# A minibinder for formylmethanofuran dehydrogenase subunit C

We begin with an 88-residue helical minibinder, resting its fourth helix against formylmethanofuran dehydrogenase subunit C from Gemmatimonadota. Every structure and change in binding here comes from computation, and none is measured.

Here is the target: MPPRGEHDHGGELRRQARAAPLPPSEDPGMSDAVTLSLAEPPVHALVADCIAADRLAGLDAKQIAQLPVVHGGRPGALGDFFKVRGGRSSVVRIEGDLPQVEAIGASMAGGELTIDGSVGRDVGIAMSGGRIDVRGHAGDNAGGARAGAARGMTGGEIIVRGNVGDEAGARMRRGILAVTGDGGRGTGIGMIAGTVVVLGQAGPGAGRFLKRGSIVALGPMDRPATFRYACTYRPPHVGLLLRYLRGHAGVPIADRYVVGRYARYAGDLAELGKGEILQWAGE

And here is the starting design: MDKKLKEFLEFLKENGFFDDDLTKKDQKEVQKAFKDISEKHGGKFKDVTEEELEEMKKKHNLSGNSFFFFMLLVYYFQDKEEEEERDE

The two are predicted to dock like this:
């Protein structure tokens, strides 16, 4: 990652213009990020709910390596599986393919967490702030609730650049979950509010029991029978959201979706009927 | 409250997209950052870059929620300026 220079203190901040936004890159000087590199792949499910950017922000590398994990139901330390570099940063990068690592970003309240690979289930459960960027796939319950909890995400942003498993965004109350690929069964099930964006196909049961909030479907979706067509129009607030995801989060969204028409369906009528599915309906 | 921020909040309300997501604390944070960027650009937003928006996040210590709405607010007025130029 190229270092961001310190804030320019040499006067008025009229502009910090560059020809284009800088991509994330790796600066061989000291990175401002904590890096976790998978060194010993787990052979059982590894629950690593200690990996939250705001939690790591106050810790040095040795302290991070000592954080507790649960491997196959048994206590362990994060350093048993990951090499830790850097410290005392709310910018965290994880290197490696982590399909058996669960609960990454659980209860995260701030900071930035980037995973250069796939993750297991429960990414960002109970997240309240910050940003999680999964460059591969994520398992079930992304942005969802802890077992037995009434609420999933209450804030923050989760971007998954591959597919998600079942029940992504389950019981979300606030925040943004964007899936570049496909969603599994029950995407957004029980959403209290917040916004889920799916670029690919949404699996069966998407939006069931939705109370408020929005599911923006850029790809095909078998809408539940308990959602009722309201209108087809060009919703300017969807355009703003998609520009944000494209510009700030680097989600590959074509212009036709930003300026396109969406069919609005109100539901779930089995609940409050105050939520919506916004299905892309053409230019 | 800034007149442009009021307009944007009414726009969000009319469209129902982000229910009561913008708290009173968030509004104050957004107001401060928006005033700063507006003064830098003389009340026009056409030339505001993504990099400048990121700098405002850092400068004003915007929460993620405040930064989201701040960016949408700037985009909203960039789009309105573009429409005005096309019509002229």
């Amino acid at each position: 990652m190229p270092p961001r220079g310190e804030h320019d203190h040499g006067g008025e901040l009229r502009r910090q213009a560059r020809a284009a936004p800088l991509p994330p890159s790796e600066d061989p000087g000291m990175s401002d990020a904590v890096t976790l590199s998978l060194a010993e792949p787990p052979v059982h499910a590894l629950v690593a709910d200690c990996i939250a950017a705001d939690r790591l922000a106050g810790l040095d590398a040795k302290q991070i390596a000592q954080l507790p994990v649960v491997h196959g139901g048994r206590p362990g330390a994060l350093g048993d599986f990951f090499k830790v570099r850097g410290g005392r940063s709310s910018v965290v990068r994880i290197e490696g393919d982590l399909p058996q690592v669960e609960a990454i970003g659980a209860s995260m309240a701030g900071g930035e967490l980037t995973i250069d690979g796939s993750v297991g289930r429960d990414v960002g459960i109970a997240m309240s702030g910050g940003r999680i960027d999964v460059r591969g796939h994520a398992g079930d319950n992304a942005g969802g609730a802890r077992a037995g909890a009434a609420r999933g995400m209450t804030g923050g942003e989760i971007i998954v650049r591959g597919n998600v498993g079942d029940e992504a965004g389950a019981r979300m109350r606030r925040g943004i979950l964007a899936v570049t690929g496909d969603g599994g069964r029950g995407t957004g099930i029980g959403m209290i509010a917040g916004t889920v964006v799916v670029l690919g196909q949404a699996g069966p049961g998407a939006g069931r029991f939705l109370k408020r909030g929005s599911i923006v479907a850029l790809g095909p979706m078998d809408r539940p029978a308990t959602f009722r067509y309201a209108c087809t129009y060009r919703p300017p607030h969807v355009g703003l959201l998609l520009r944000y995801l494209r510009g700030h989060a680097g989600v590959p969204i074509a212009d036709r979706y930003v300026v396109g028409r969406y069919a609005r369906y109100a539901g779930d009528l089995a609940e409050l009927g105050k939520g919506e599915i916004l299905q892309w309906a053409g230019e | 409250m800034d007149k442009k921020l009021k307009e944007f909040l009414e726009f969000l309300k009319e469209n129902g997209f982000f229910d009561d997501d913008l708290t009173k604390k968030d509004q104050k944070e957004v107001q401060k950052a928006f005033k700063d960027i507006s003064e830098k650009h003389g009340g026009k937003f056409k030339d505001v870059t993504e990099e400048e928006l990121e700098e405002m996040k850092k400068k004003h210590n915007l929460s993620g929620n405040s930064f989201f709405f701040f960016m949408l607010l700037v985009y909203y007025f960039q789009d309105k300026e573009e429409e005005e130029e096309r019509d002229e």

Along binder helix 4, Phe68, Met71, Leu72 and Tyr75 cover a helical patch formed by target Leu240, Leu241, Arg243, Tyr244 and His248. Binder Gln78 and Asp79 make polar contacts with that arginine. Alongside, binder Phe11, Asn15 and Phe17 gather around target His237.

Each variant is built on the best design so far, which we call the parent. Its mutations carry forward only if it improves on that parent.

## The loops and the rim

With D21H introduced, the binder's predicted affinity falls. Binder Asp21 forms a salt bridge with target Arg174, which histidine only grazes. The pose shifts, and a new bridge from binder Asp20 to target Arg173 apparently cannot compensate.

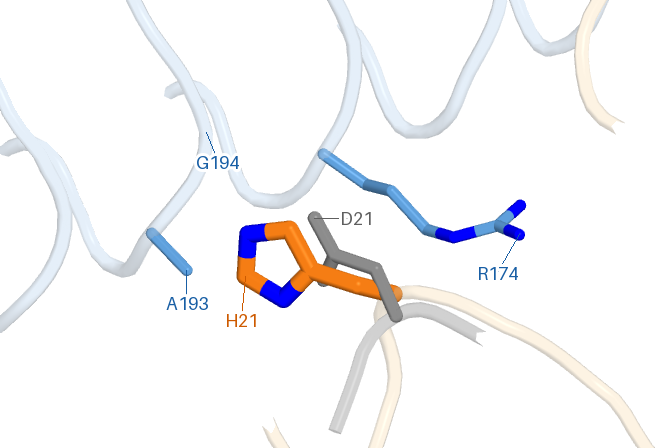
D21H near target Arg174, Ala193 and Gly194, with the old side chain gray, the new one orange and target residues blue. Each close-up shows one of several predicted models, with close polar atoms joined by dashes; a bond that most other predictions lack is treated as absent in the text.

With F17Y+T49V+E54Y, the binder is expected to grip the target less well. Binder Tyr17 keeps target His237 but loses Leu241, Val49 lets go of target Ala17, and Tyr54 preserves the hydrogen bond to target His248. The pose moves too. Perhaps the hydroxyl at 17 suits its greasy surroundings poorly, but we cannot separate these mutations.

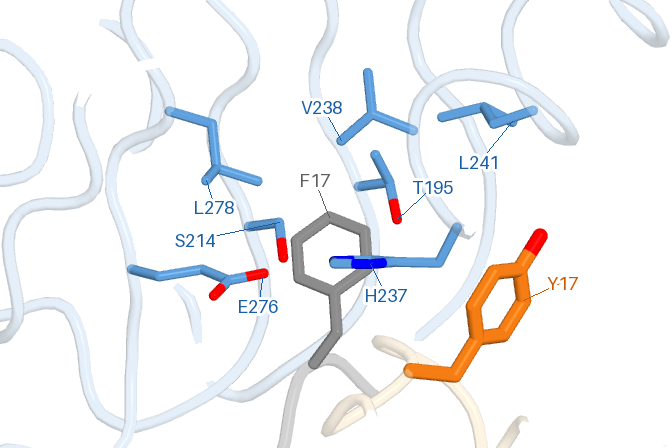
F17Y near target His237, Val238 and Leu241.

Taken on its own, K40R appears binding-neutral in the model. Although the pose shifts, neither side chain at this helix 2 position makes lasting contact with the target.

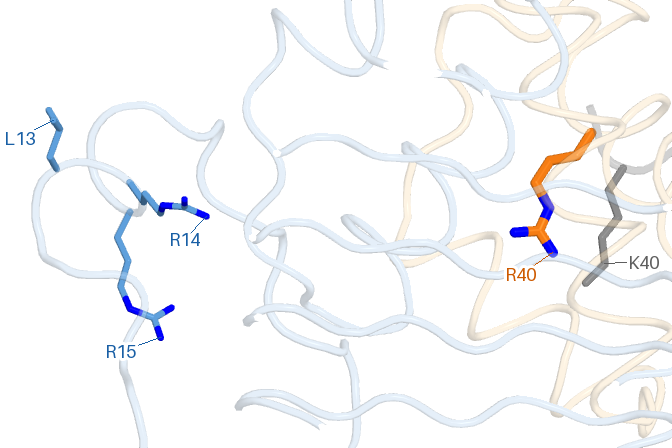
K40R with target Leu13, Arg14 and Arg15.

## The start of helix 4 and its surroundings

We modify the binder through G64T, and its computed affinity rises. Where glycine makes no stable contact, threonine rests against target Gly130 and Glu157, and binder Lys57 gains a salt bridge to target Glu112. A small side chain seems to fill unused space. This variant becomes the parent.

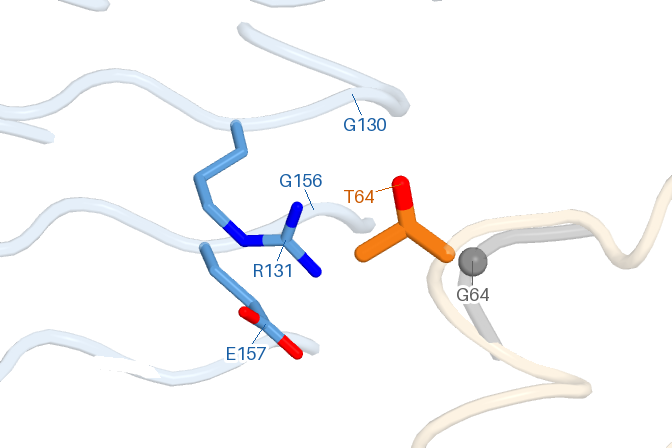
G64T beside target Gly130, Arg131, Gly156 and Glu157.

Introduced into this parent, F67H produces no net change in predicted binding. Binder Phe67 lies against target Tyr244 and His248, while histidine only brushes the latter. A new hydrogen bond from binder Thr64 to the backbone of target Gly130 may offset the lost packing. We keep Phe67.

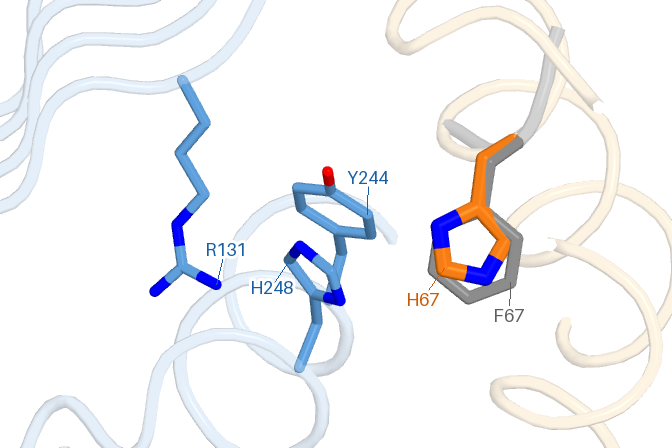
F67H near target Tyr244 and His248.

Against the target, the F68L variant is predicted to perform on par with the parent. Leucine keeps the ring's contacts with target Ile176 and Tyr244 but not Leu241, and binder Leu72 loses target Tyr244. A somewhat smaller hydrophobic group seems sufficient here, though Phe68 stays.

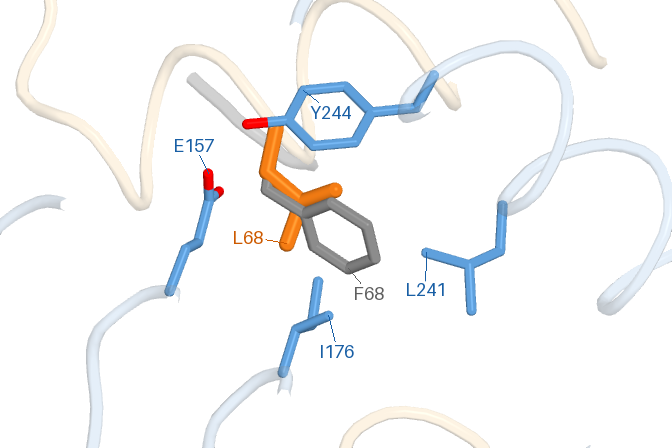
F68L among target Ile176, Leu241 and Tyr244.

With N15Q+F68W+M71Q introduced, modelled affinity falls sharply. All three positions keep their partners, and binder Gln71 even adds a hydrogen bond to target His248. Yet the pose shifts, and binder Thr64 loses target Glu157. Tryptophan's bulk or the cost of burying glutamine could be responsible; the contacts alone explain little.

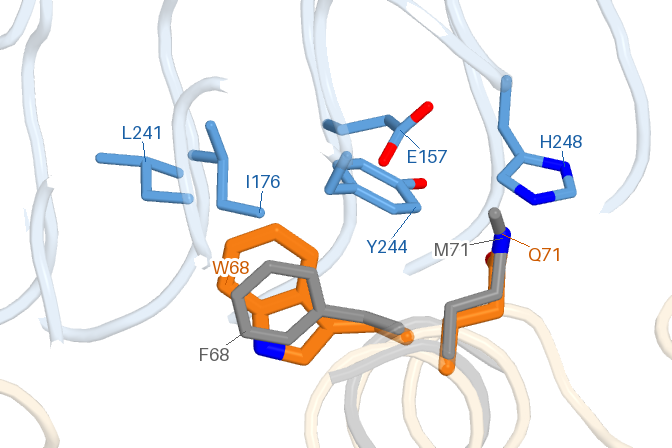
F68W+M71Q with target Ile176, Leu241, Tyr244 and His248.

With N15S+F67D+Q78M, the binder's predicted grip weakens. Binder Ser15 loses the hydrogen bond to target His237, and Met78 the one to target Arg243. Binder Asp67 trades aromatic packing for a hydrogen bond to target His248. Together, these losses probably outweigh a new salt bridge from binder Asp20 to target Arg212.

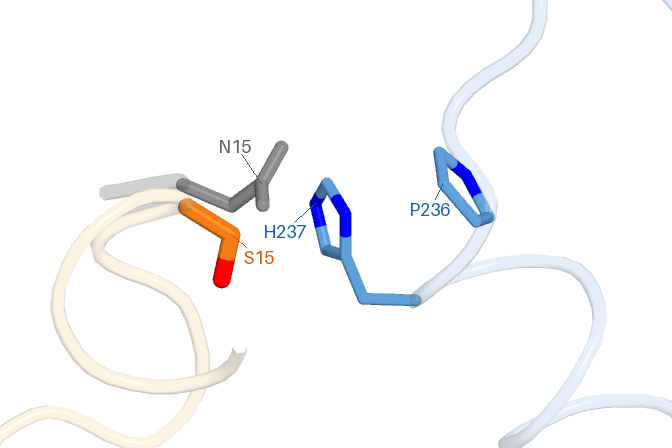
N15S beside target Pro236 and His237.

## Around target His237 and Arg243

Taken as a set, F17M+E50M+Y75K appears to disfavor binding strongly in the model. The binder cannot be placed reliably, so its new contacts are unknown. In the parent, Glu50 only skims the target, while Phe17 and Tyr75 both supply packing. Losing those rings, and putting lysine near target Arg243, are plausible causes.

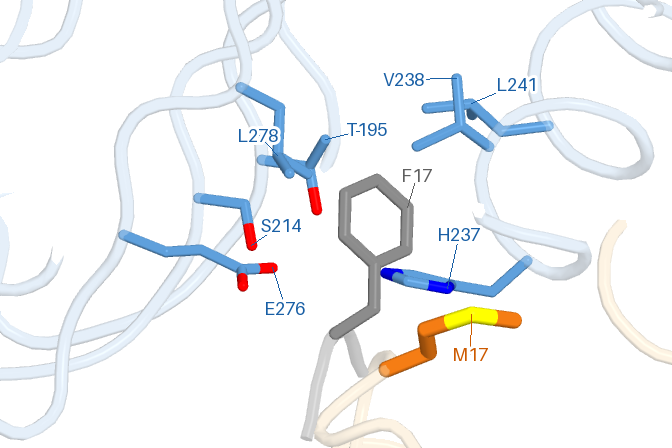
F17M laid onto the parent's pose, near target His237, Val238 and Leu241.

When we modify the binder through F11L+D19W+K57Q, its expected affinity falls. Binder Phe11 spans target Pro236, His237 and Leu240, but leucine reaches only the proline. Binder Trp19 finds no steady partner, and Gln57 gives up the bridge to target Glu112. The pose shifts and neighboring aromatic contacts rearrange, so the cause may be shared.

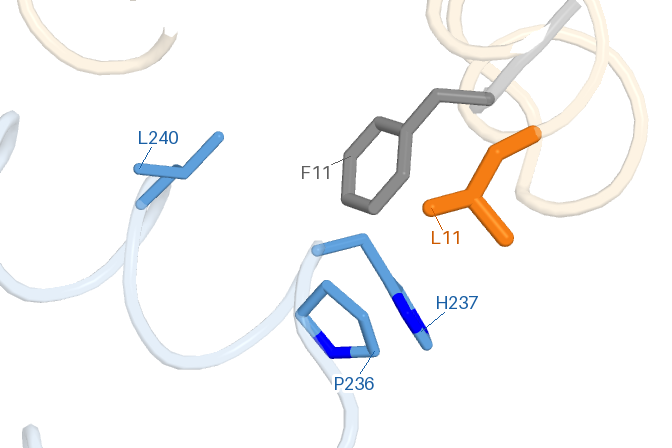
F11L beside target Pro236, His237 and Leu240.

Introduced into the parent, Y75E produces a large loss in predicted binding. Tyrosine lies against target Arg243 and Tyr244, with a backbone hydrogen bond to the arginine. Glutamate instead forms a salt bridge with that arginine and touches target Leu240, while binder Glu54 and Gln78 lose their hydrogen bonds to the target. Matching the charge seems a poor substitute for a broad ring.

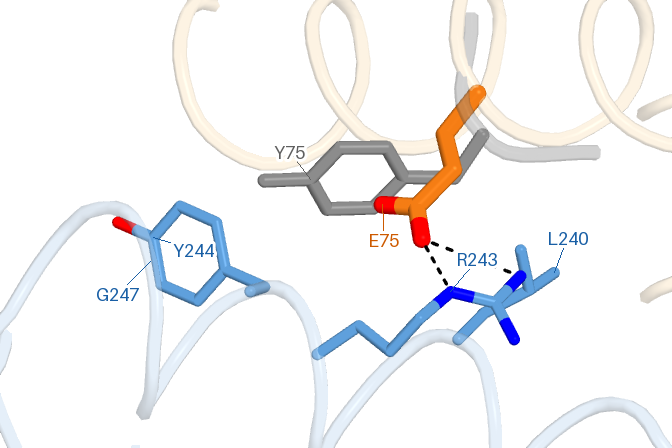
Y75E with target Leu240, Arg243 and Tyr244.

The F11A+D19R+Y75L variant is computed to perform worse than the parent. Binder Ala11 no longer reaches the target, Arg19 hardly touches it, and Leu75 retains only packing with target Arg243. The binder's Asp20, Asp21 and Thr23 gain contacts, but these apparently cannot replace the two rings.

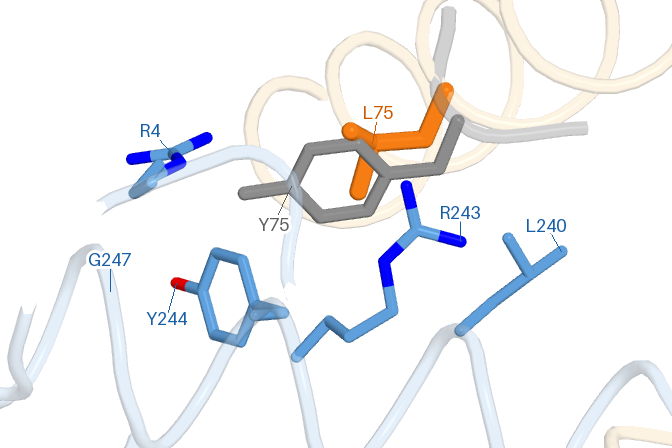
Y75L with target Leu240, Arg243 and Tyr244.

With Q78P introduced, predicted affinity drops steeply. The parent's Gln78 hydrogen-bonds to target Arg243, whereas the variant has no trustworthy placement. Proline lacks a backbone amide hydrogen, so it probably disrupts helix 4 besides removing that bond.

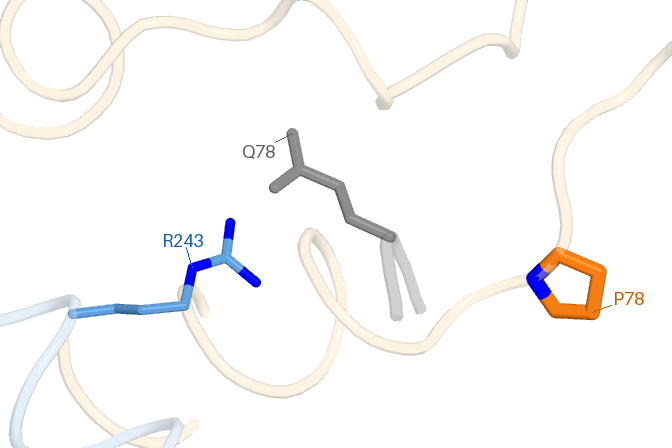
Q78P laid onto the parent's pose, beside target Arg243.

With F17L+F68V+Q78Y, the binder is expected to grip far less well. In a shifted pose, binder Leu17 swaps target Leu241 for Thr195, Val68 keeps only target Tyr244, and Tyr78 loses the hydrogen bond to target Arg243. Since leucine is tolerated at 68, valine may be too short, though the other mutations could matter as much.

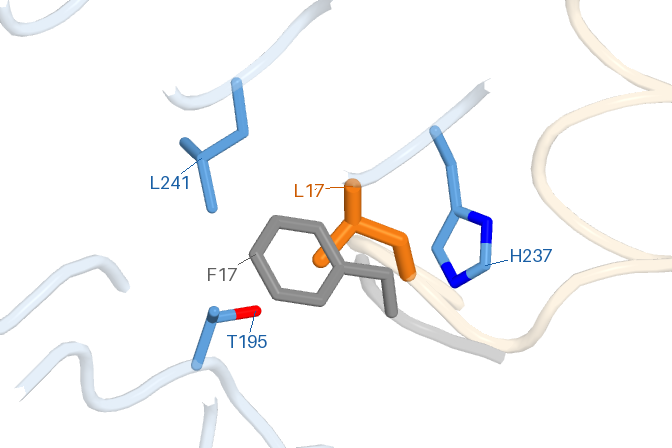
F17L near target Thr195, His237 and Leu241, with the parent laid onto the new pose.

Taken together, N15T+Y75S+D79F is predicted to disfavor binding heavily. Binder Thr15 loses the hydrogen bond to target His237, Ser75 scarcely reaches the surface, and Phe79 replaces the salt bridge to target Arg243 with packing. Binder Glu82 picks up that bridge, seemingly too little to cover the combined losses.

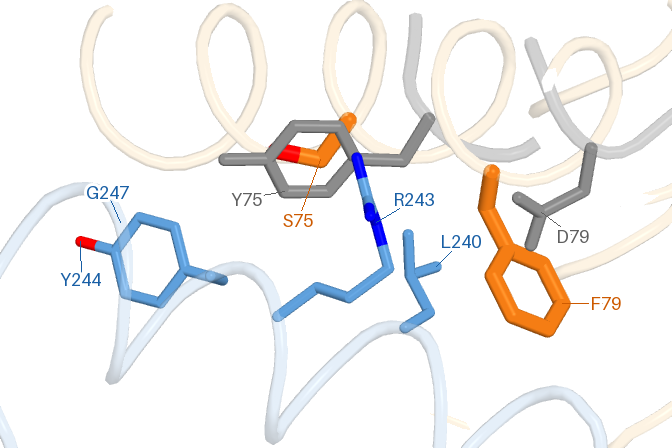
Y75S+D79F with target Leu240, Arg243 and Tyr244.

## Helix 4 and the charged edges

We modify the binder through T23D+E50D+L72I, and its computed affinity rises. Binder Asp23 has no steady partner, Asp50 only grazes target Gly247, and Ile72 keeps target Leu240 while losing Tyr244. Elsewhere, binder Lys57 gains target His248 and Met71 gains target Gly247, but other contacts disappear, including binder Tyr75 against target Tyr244. This mixed picture does not clearly explain the gain. All three mutations enter the new parent.

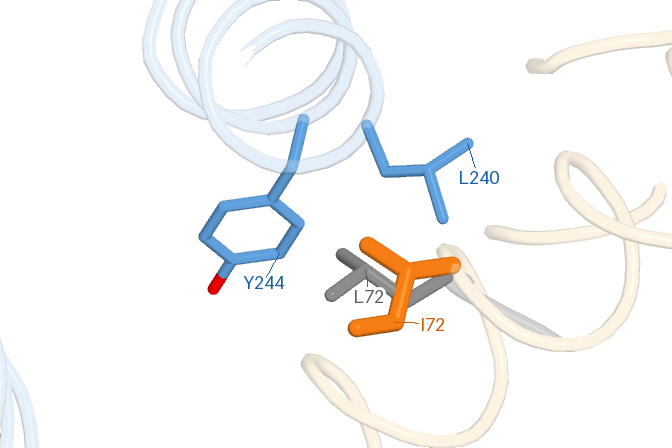
L72I beside target Leu240 and Tyr244.

Introduced into that parent, D26E+K58M+D79N produces no net change in modelled binding. Binder Glu26 preserves a salt bridge to target Arg174, Met58 loses contact with target Asp27, and Asn79 holds target Arg243 by a hydrogen bond in place of a salt bridge. A neutral polar group may suffice at 79. The parent stays.

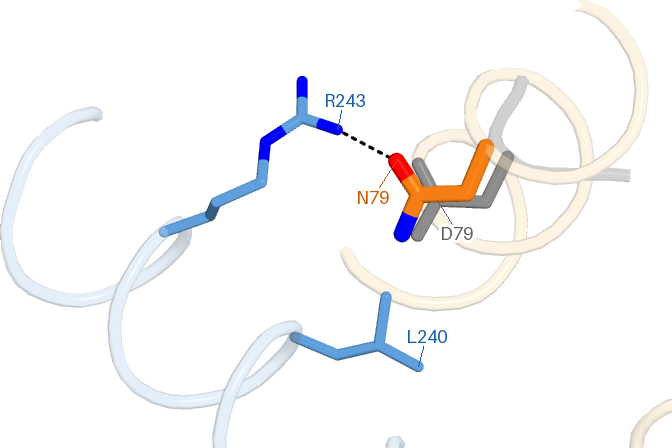
D79N near target Leu240 and Arg243.

## The whole interface

The best design carries T23D+E50D+G64T+L72I. It is predicted to bind far better than the starting design, with a confidently modelled interface.

Here is its sequence: MDKKLKEFLEFLKENGFFDDDLDKKDQKEVQKAFKDISEKHGGKFKDVTDEELEEMKKKHNLSTNSFFFFMILVYYFQDKEEEEERDE

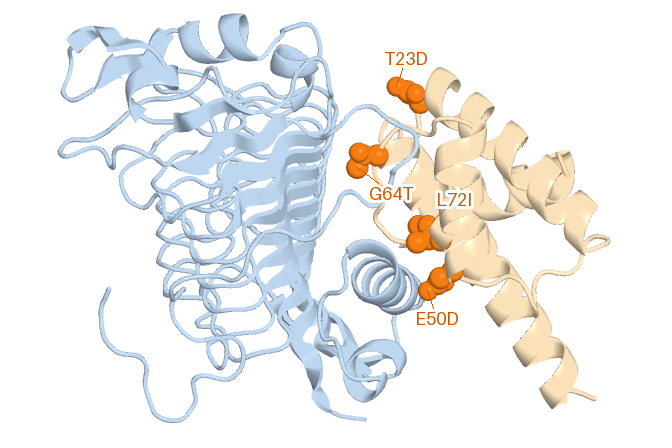
The final complex, with the target pale blue, the binder pale orange and side chains that differ from the start as orange spheres.

So what does this target want? The predictions favor an unbroken helix 4 presenting hydrophobic side chains at 68, 71 and 72 to the patch around target Leu240 and Tyr244. Phenylalanine or leucine serves at binder position 68, and 67 tolerates histidine. They favor tyrosine at 75: every variant replacing it does worse, although only glutamate is tested alone. Threonine at 64 is the one isolated gain, while binder Asp23, Asp50 and Ile72 are supported only as a group.

Around that core, the predictions favor polar partners for target Arg243, with glutamine at 78 and aspartate or perhaps asparagine at 79. They also lean toward keeping binder Phe11, Asn15 and Phe17 around target His237, though that evidence comes from combined mutations. They argue against proline at 78, replacing binder Asp21 with histidine beside target Arg174, and trading the ring at 75 for a salt bridge.